The target was ABC transporter G family member 3 (ABCG3) from Arabidopsis thaliana.

Target sequence: IAWKDLTVTMKGKRKYSDKVVKSSNGYAFPGTMTVIMGPAKSGKSTLLRALAGRLPPSAKMYGEVFVNGSKSHMPYGSYGFVERETQLIGSLTVREFLYYSALLQLPGFLFQKRSVVEDAIQAMSLSDYANKLIGGHCYMKGLRSGERRRVSIARELVMRPHILFIDEPLYHLDSVSALLMMVTLKKLASMGCTLVFTIYQSSTEVFGLFDRICLLSNGNTLFFGETLACLQHFSNAGFPCPI

Starting minibinder sequence: SPEDLQRLARKIIELTREVFRALLLAKRGDPEEALRKIEDLERKLQELEDEIGKYSPEEAKYFQDEVEKLREWLEYIRKLIEELLRE

This is the structural model for those sequences.
Amino acid sequence: IAWKDLTVTMKGKRKYSDKVVKSSNGYAFPGTMTVIMGPAKSGKSTLLRALAGRLPPSAKMYGEVFVNGSKSHMPYGSYGFVERETQLIGSLTVREFLYYSALLQLPGFLFQKRSVVEDAIQAMSLSDYANKLIGGHCYMKGLRSGERRRVSIARELVMRPHILFIDEPLYHLDSVSALLMMVTLKKLASMGCTLVFTIYQSSTEVFGLFDRICLLSNGNTLFFGETLACLQHFSNAGFPCPI
Amino acid sequence: SPEDLQRLARKIIELTREVFRALLLAKRGDPEEALRKIEDLERKLQELEDEIGKYSPEEAKYFQDEVEKLREWLEYIRKLIEELLRE
């Protein structure tokens, strides 16, 4: 996926539109992790949604988005989009939740849906949790936040997407769970899934796993390039990398 | 008591599984029986809500979100089954 001169405006409280993303350029290669980083209100979630074709009706997109060299919008089912907070069903096991999600979204025979579910469980390192209740409170004990986040991503994997957009995969995770999430996503990308996701902050260890970085501030792209080039760019300017 | 709240949690788990089993039954070609199961499950959900209402708001809050999600799923699955019956 690539984008060129991508500008997103939101209808403001006045008659003039506010530019939330300002002439952004970038790309994500197949099988890589491309990270959109920035503080709150930097435009990172808006950029992510623009790339996924998930902008709200109040937003207008200008510029171009290319998927495999085509200007076509991605067909339903060819990509996944994981919201920052995903509603899980605490009364189901991991396998049950993924199975019923697949049952509602995919055509085909029941046997085919089981295969997709098992693949998603394996891909998100959930094999030891597959028969465990998702839970969510003291009377319904279950998964911790890291495992819950991996389940939310696995739900989108049952569609077998080529491109996966994730809004804040590390949201509310401790450092150990965040590292495990990134290692898991790196492995997922290496198996052919293209990942594009947003991150507010990362540790040095997590930062080293990203293939490319799109750094945003107030809608402006401050940097786009490979992770190593990002470190050199800010070091050469006399500033530490802002991550 | 904590034991009573654990019993409520188990009831919610069982009810949730029955709802999704009814969806599976409808998809396997018996939407009429699935609808009957959904109607029975709607009654059981109402009874469960009434039971939860006997607890303090502090205790009940642990289950309110789960019950609301279950009601939403019941309504959604009922509509899917009704569409299958029109075909």

Every structure and outcome here was computed, and none has been confirmed by experiment.

The effect of E14R on predicted binding was neutral, so the starting design remained the incumbent. Position 14, on the binder's first helix, had no lasting contact with the target as either glutamate or arginine, which may be why reversing its charge mattered so little. Contacts elsewhere moved both ways: binder Glu66 gained a hydrogen bond to the backbone of target Gly90, while binder Lys27 lost one to the backbone of target Leu103.

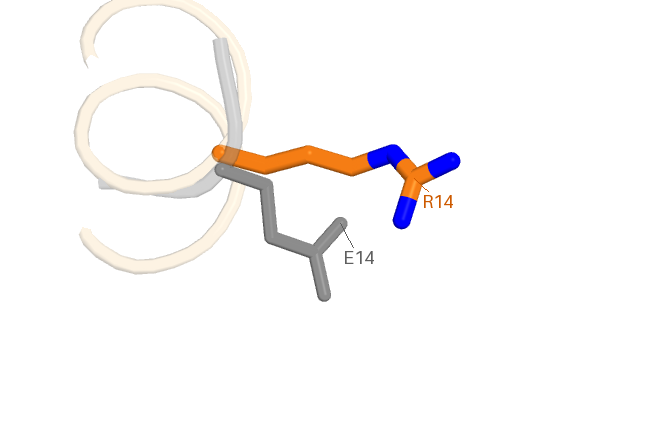
E14R, with the old side chain in gray and the new one in orange, and no target residue (otherwise blue) near enough to draw. In every panel, a dashed line is a polar contact in that particular model; the text follows the consensus of the predictions, so the two can differ.

Honestly, the R28Q, F63L, L70F mutant looked like a slight step backward in the prediction, and it was dropped. On helix 1, Gln28 lay against target Leu110 as the arginine had. On helix 3, Phe63 had touched target His137 and Tyr139, whereas the smaller leucine reached only Tyr139, and position 70 stayed off the interface. Binder Glu66 picked up contact with target His137, but binder Tyr62 and Lys69 lost backbone hydrogen bonds with target His137 and Leu88, respectively. Those losses may have mattered, though no single swap could be blamed.

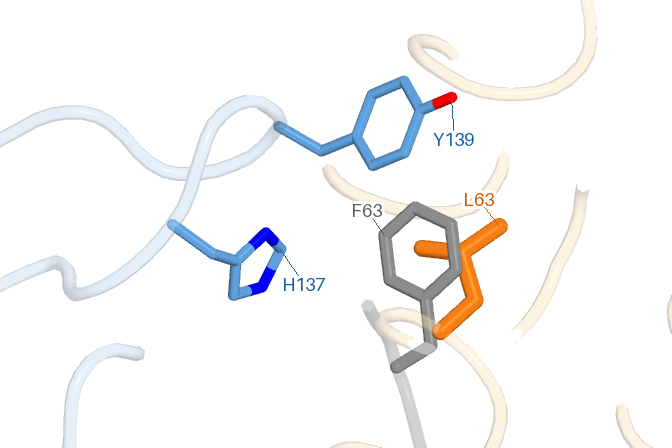
F63L, shown with target His137 and Tyr139.

Against the target, the L45I, D65E, L74I variant was predicted to perform better than the incumbent, and it took over. These were conservative swaps, at position 45 on helix 2 and positions 65 and 74 on helix 3, and none engaged the target before or after. Binder Thr16 gained a hydrogen bond to target Ser91, and binder Tyr62 settled against target Met140 while losing its backbone hydrogen bond with His137. Binder Gln6 and Ala9 came away from target Tyr139. Isoleucine branches closer to the backbone than leucine, so the helices may have repacked a little, but the credit belonged to the set.

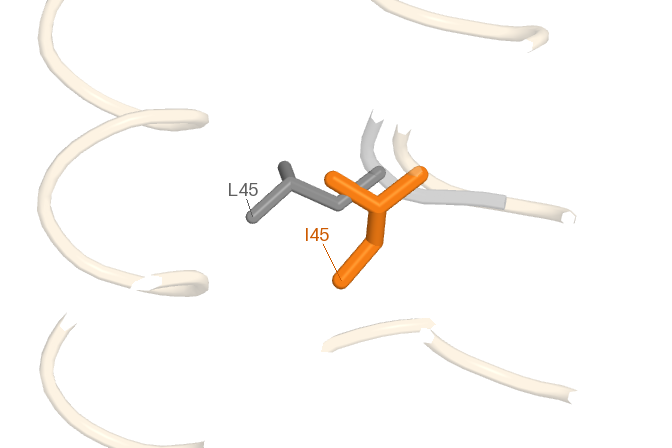
L45I, with no target residue close enough to show.

The thing to know about E59R, F63L and Q64R together is that they left the modelled interaction about where it was, and the incumbent stayed. All three sat on helix 3. Position 59 only grazed target Tyr139 with either charge, Leu63 kept the phenylalanine's contact with that ring, and position 64 remained out of contact. Binder Gln6 and Ala9 returned to Tyr139, with Gln6 hydrogen bonding to its backbone. Perhaps offsetting this, binder Thr16 lost its hydrogen bond, and binder Tyr62 left target Tyr139 and Met140.

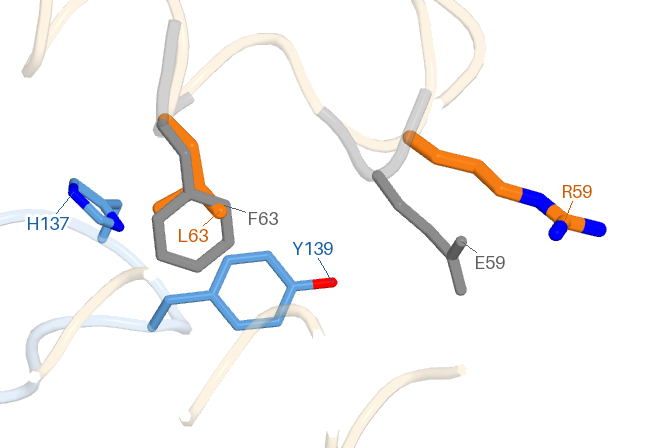
F63L and E59R, shown with target His137 and Tyr139.

With F63L alone, the target was expected to be held about equally tightly, so the swap was not kept. Leucine still rested on target Tyr139, suggesting that a nonaromatic hydrophobic side chain could do this job. Binder Gln6 and Ala9 made the same gains at Tyr139, while binder Thr16 lost its hydrogen bond to target Ser91, and binder Arg17 and Tyr62 lost packing against target Glu96 and Met140, respectively.

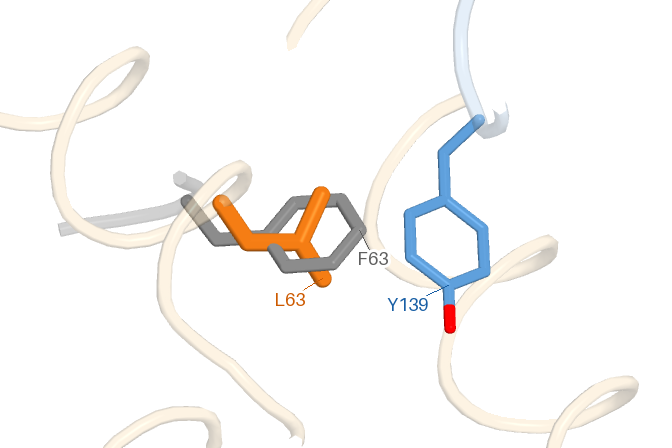
F63L beside target Tyr139.

E59R on its own: predicted binding held steady, and the incumbent was unchanged. Arginine, like glutamate, merely brushed target Tyr139, and the only contact lost was between binder Tyr76 and target Leu104. An arginine can stack on an aromatic ring, but this one was probably too peripheral to benefit.

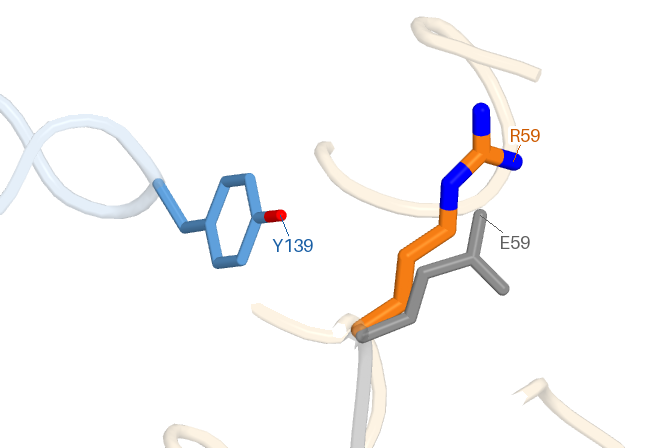
E59R beside target Tyr139.

The effect of Y62H on computed binding was neutral, and it was not carried forward. This helix 3 tyrosine had spanned target His137, Tyr139 and Met140, while the smaller histidine kept only Tyr139. Binder Glu58 and Glu59 gained backbone hydrogen bonds with Tyr139, and binder Phe63 reached target Cys138. On helix 1, Leu5 and Ile12 lost target Tyr139 and Met140, respectively, and Thr16 lost its hydrogen bond. The binder seemed to have found a different but comparable fit to this target loop.

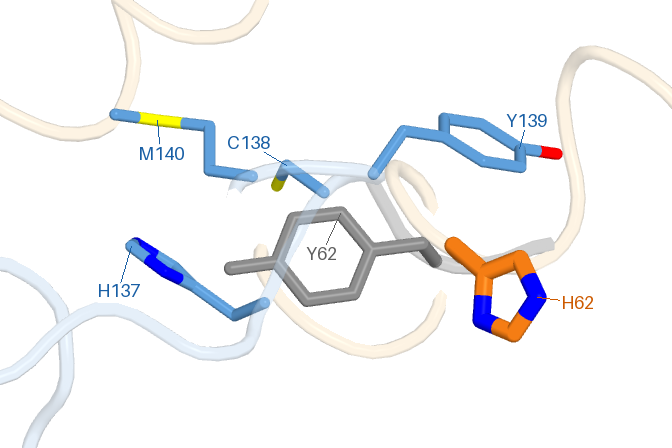
Y62H, shown with target His137, Cys138, Tyr139 and Met140.

The E14R, R28Q mutant looked like a slight improvement in the prediction and became the incumbent. Position 14 again stayed clear of the target, and Gln28 gave up the arginine's faint touch on target Leu110. Nothing else shifted, so the contacts did not explain the gain. E14R had been neutral alone, but on a different background, so Gln28 could not simply be given the credit.

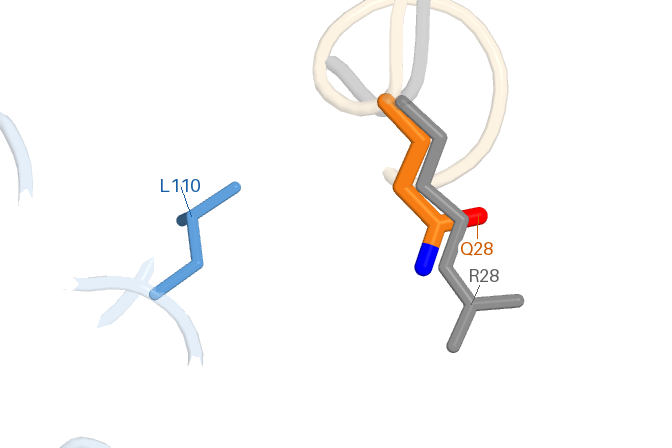
R28Q, shown with target Leu110.

Against the target, the I45L, E59R, F63L, I74F variant was predicted to perform on par with the incumbent, which stayed. Neither the restored Leu45 nor the bulkier Phe74 engaged the target. Arg59 skimmed target Tyr139, and Leu63 leaned on it as phenylalanine had. A familiar trade followed: binder Gln6 and Ala9 gained their Tyr139 contacts, including the hydrogen bond, while binder Tyr62 left that ring, Thr16 lost its hydrogen bond and Arg17 lost packing against target Glu96.

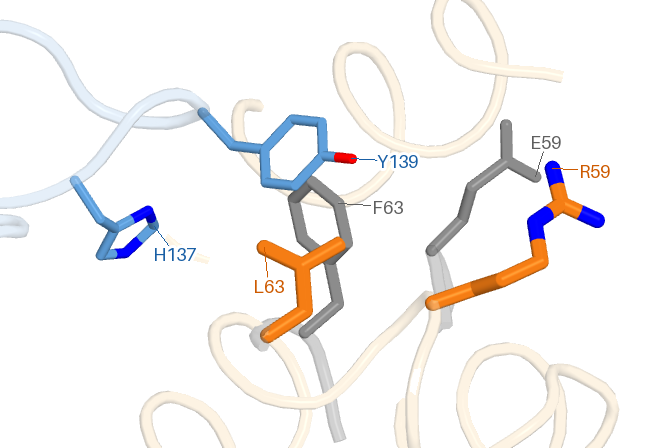
F63L and E59R, with target His137 and Tyr139 drawn alongside.

The thing to know about E59R, F63L and I74F, with Ile45 retained, is that they also left the predicted interaction essentially alone, and they were set aside. The swapped positions behaved as in the previous variant, and binder Gln6 and Ala9 again met target Tyr139 as binder Tyr62 left it. The Thr16 hydrogen bond went too, as did Ala9's contact with target Met140. Comparing the two variants suggested that leucine and isoleucine were nearly interchangeable at position 45 in this setting.

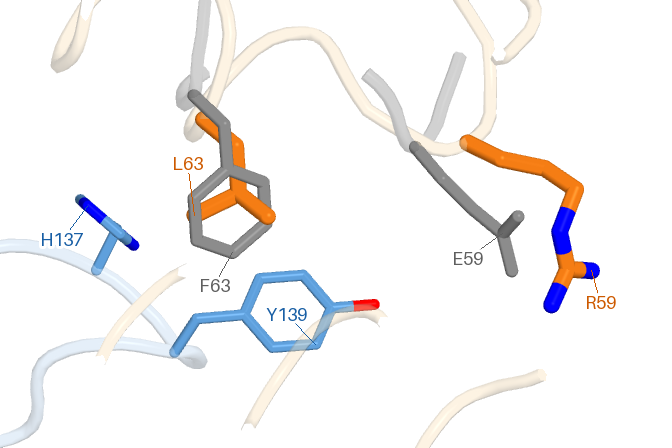
The F63L and E59R swaps near target His137 and Tyr139.

With K44E, Q46E and Q64R, the target was expected to be held about as tightly as before, so the incumbent stood. The first two swaps made helix 2 more negative and the third added a positive charge to helix 3, all at positions without a stable target partner, which probably limited their effect. Binder Gln6 and Ala9 gained contact with target Tyr139. Meanwhile, binder Ala9 and Leu23 lost target Met140 and Leu103, respectively, and Thr16 lost its hydrogen bond.

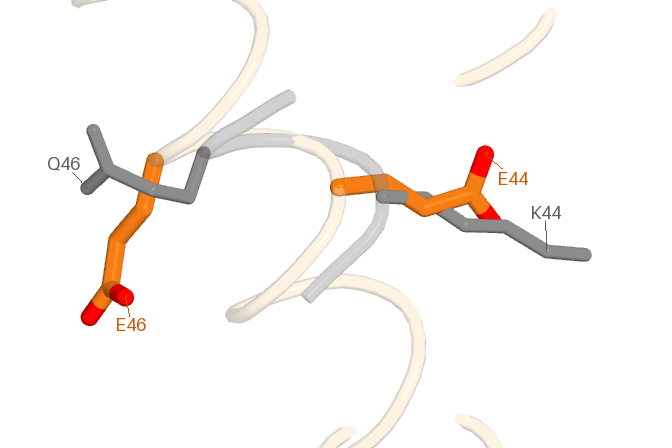
K44E and Q46E, with no target residue near enough to appear.

E59R with I74F: predicted binding deteriorated versus the incumbent, and the pair was rejected. Arg59 lost even the glutamate's light contact with target Tyr139, and position 74 stayed off the interface. Binder Ala9, Gln28 and Tyr62 gained contacts with target Tyr139, Phe111 and Cys138, respectively. However, binder Ala9 and Ile12 both came off target Met140, and the Thr16 hydrogen bond disappeared. Poorer cover for that hydrophobic methionine was a plausible cost. The same pair had been tolerated alongside F63L, so perhaps a smaller residue at 63 helped the binder accommodate it.

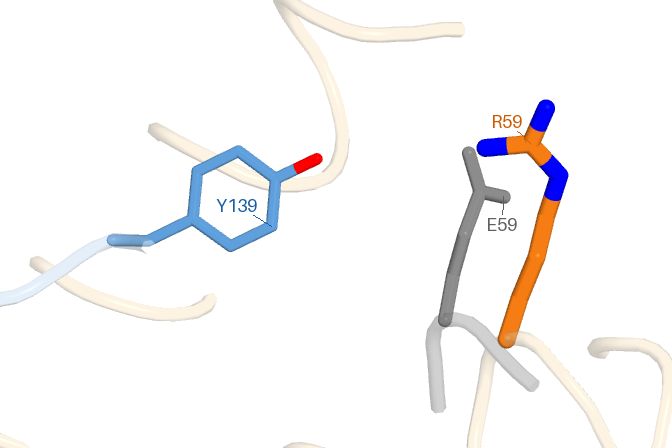
E59R, shown with target Tyr139.

The effect of F63L on predicted binding, now on the incumbent carrying Arg14 and Gln28, was again neutral, and it was not adopted. Leucine preserved the contact with target Tyr139, and binder Gln6 and Ala9 joined it there, Gln6 with its hydrogen bond to the backbone. In apparent exchange, binder Ile13 and Arg17 lost packing against target Leu133 and Glu96, respectively, and binder Thr16 lost its hydrogen bond.

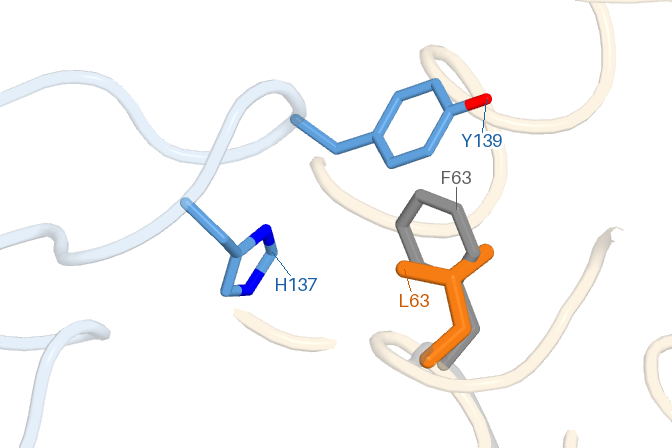
F63L, with target His137 and Tyr139 drawn alongside.

Honestly, the R7E, K44E, F63L mutant looked like an improvement in the prediction, though a slight one, and it became the incumbent. Position 7 on helix 1 and position 44 on helix 2 turned from positive to negative without engaging the target. Leu63 kept the contact with target Tyr139, and binder Gln6 and Ala9 made their usual gains there. Binder Tyr62 left target Tyr139 and Met140, and the Thr16 hydrogen bond was lost. That same exchange had appeared in a neutral variant, so it did not explain the gain. Overall charge might have contributed, but neither reversal was tested alone.

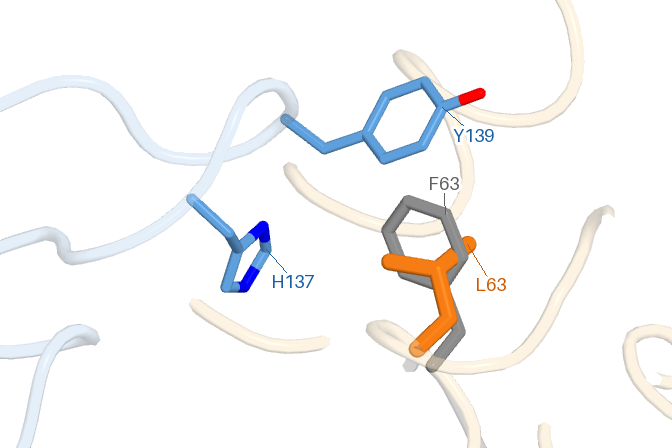
The F63L swap near target His137 and Tyr139.

That variant was the best overall, carrying R7E, E14R, R28Q, K44E, L45I, F63L, D65E and L74I. Its predicted binding was far better than that of the starting design, with moderate confidence in the modelled interface.

Final sequence: SPEDLQELARKIIRLTREVFRALLLAKQGDPEEALRKIEDLEREIQELEDEIGKYSPEEAKYLQEEVEKLREWIEYIRKLIEELLRE

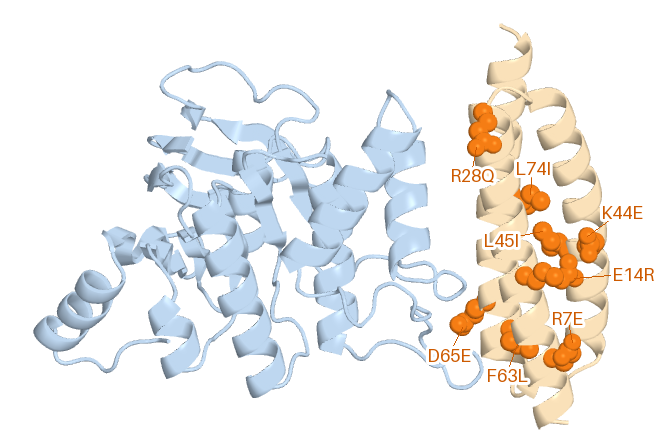
The whole final complex, with the target in pale blue, the binder in pale orange and the side chains that differ from the start as orange spheres.

For this target, the predictions favored a largely hydrophobic face built from helices 1 and 3. Binder Phe20 lay against target Ile89, Leu92 and Tyr100, and binder Trp73 against target Ile89 and Leu104. Binder Leu23 and Leu24 together covered target Tyr99, Leu103, Leu104 and Leu110. Binder Ile13 and Thr16 sat on target Ser91, and binder Arg17 formed a salt bridge with target Glu96. None of these binder positions was swapped, so the case for aromatics at 20 and 73, aliphatics at 13, 23 and 24, and a positive charge at 17 rested on contacts alone.

The target loop from His137 to Met140 accepted several arrangements. In the best design, binder Leu5, Gln6, Ala9 and Leu63 surrounded its Tyr139, and binder Ala9, Ile12, Ile13 and Glu66 covered its Met140. Binder Tyr62 and Glu66 met its His137, the glutamate with a hydrogen bond. Either phenylalanine or leucine served at binder position 63, histidine was tolerated at 62, and the Thr16 hydrogen bond was dispensable.

The predictions favored keeping target Met140 covered and offered no reward for arginine at binder position 59 or 64. They also suggested caution with extra phenylalanines at 70 or 74, since each appeared in a losing combination, though neither was isolated. Every gain came from grouped swaps lying mostly away from the target, so the favored route was to preserve the contact face and tune the helices around it.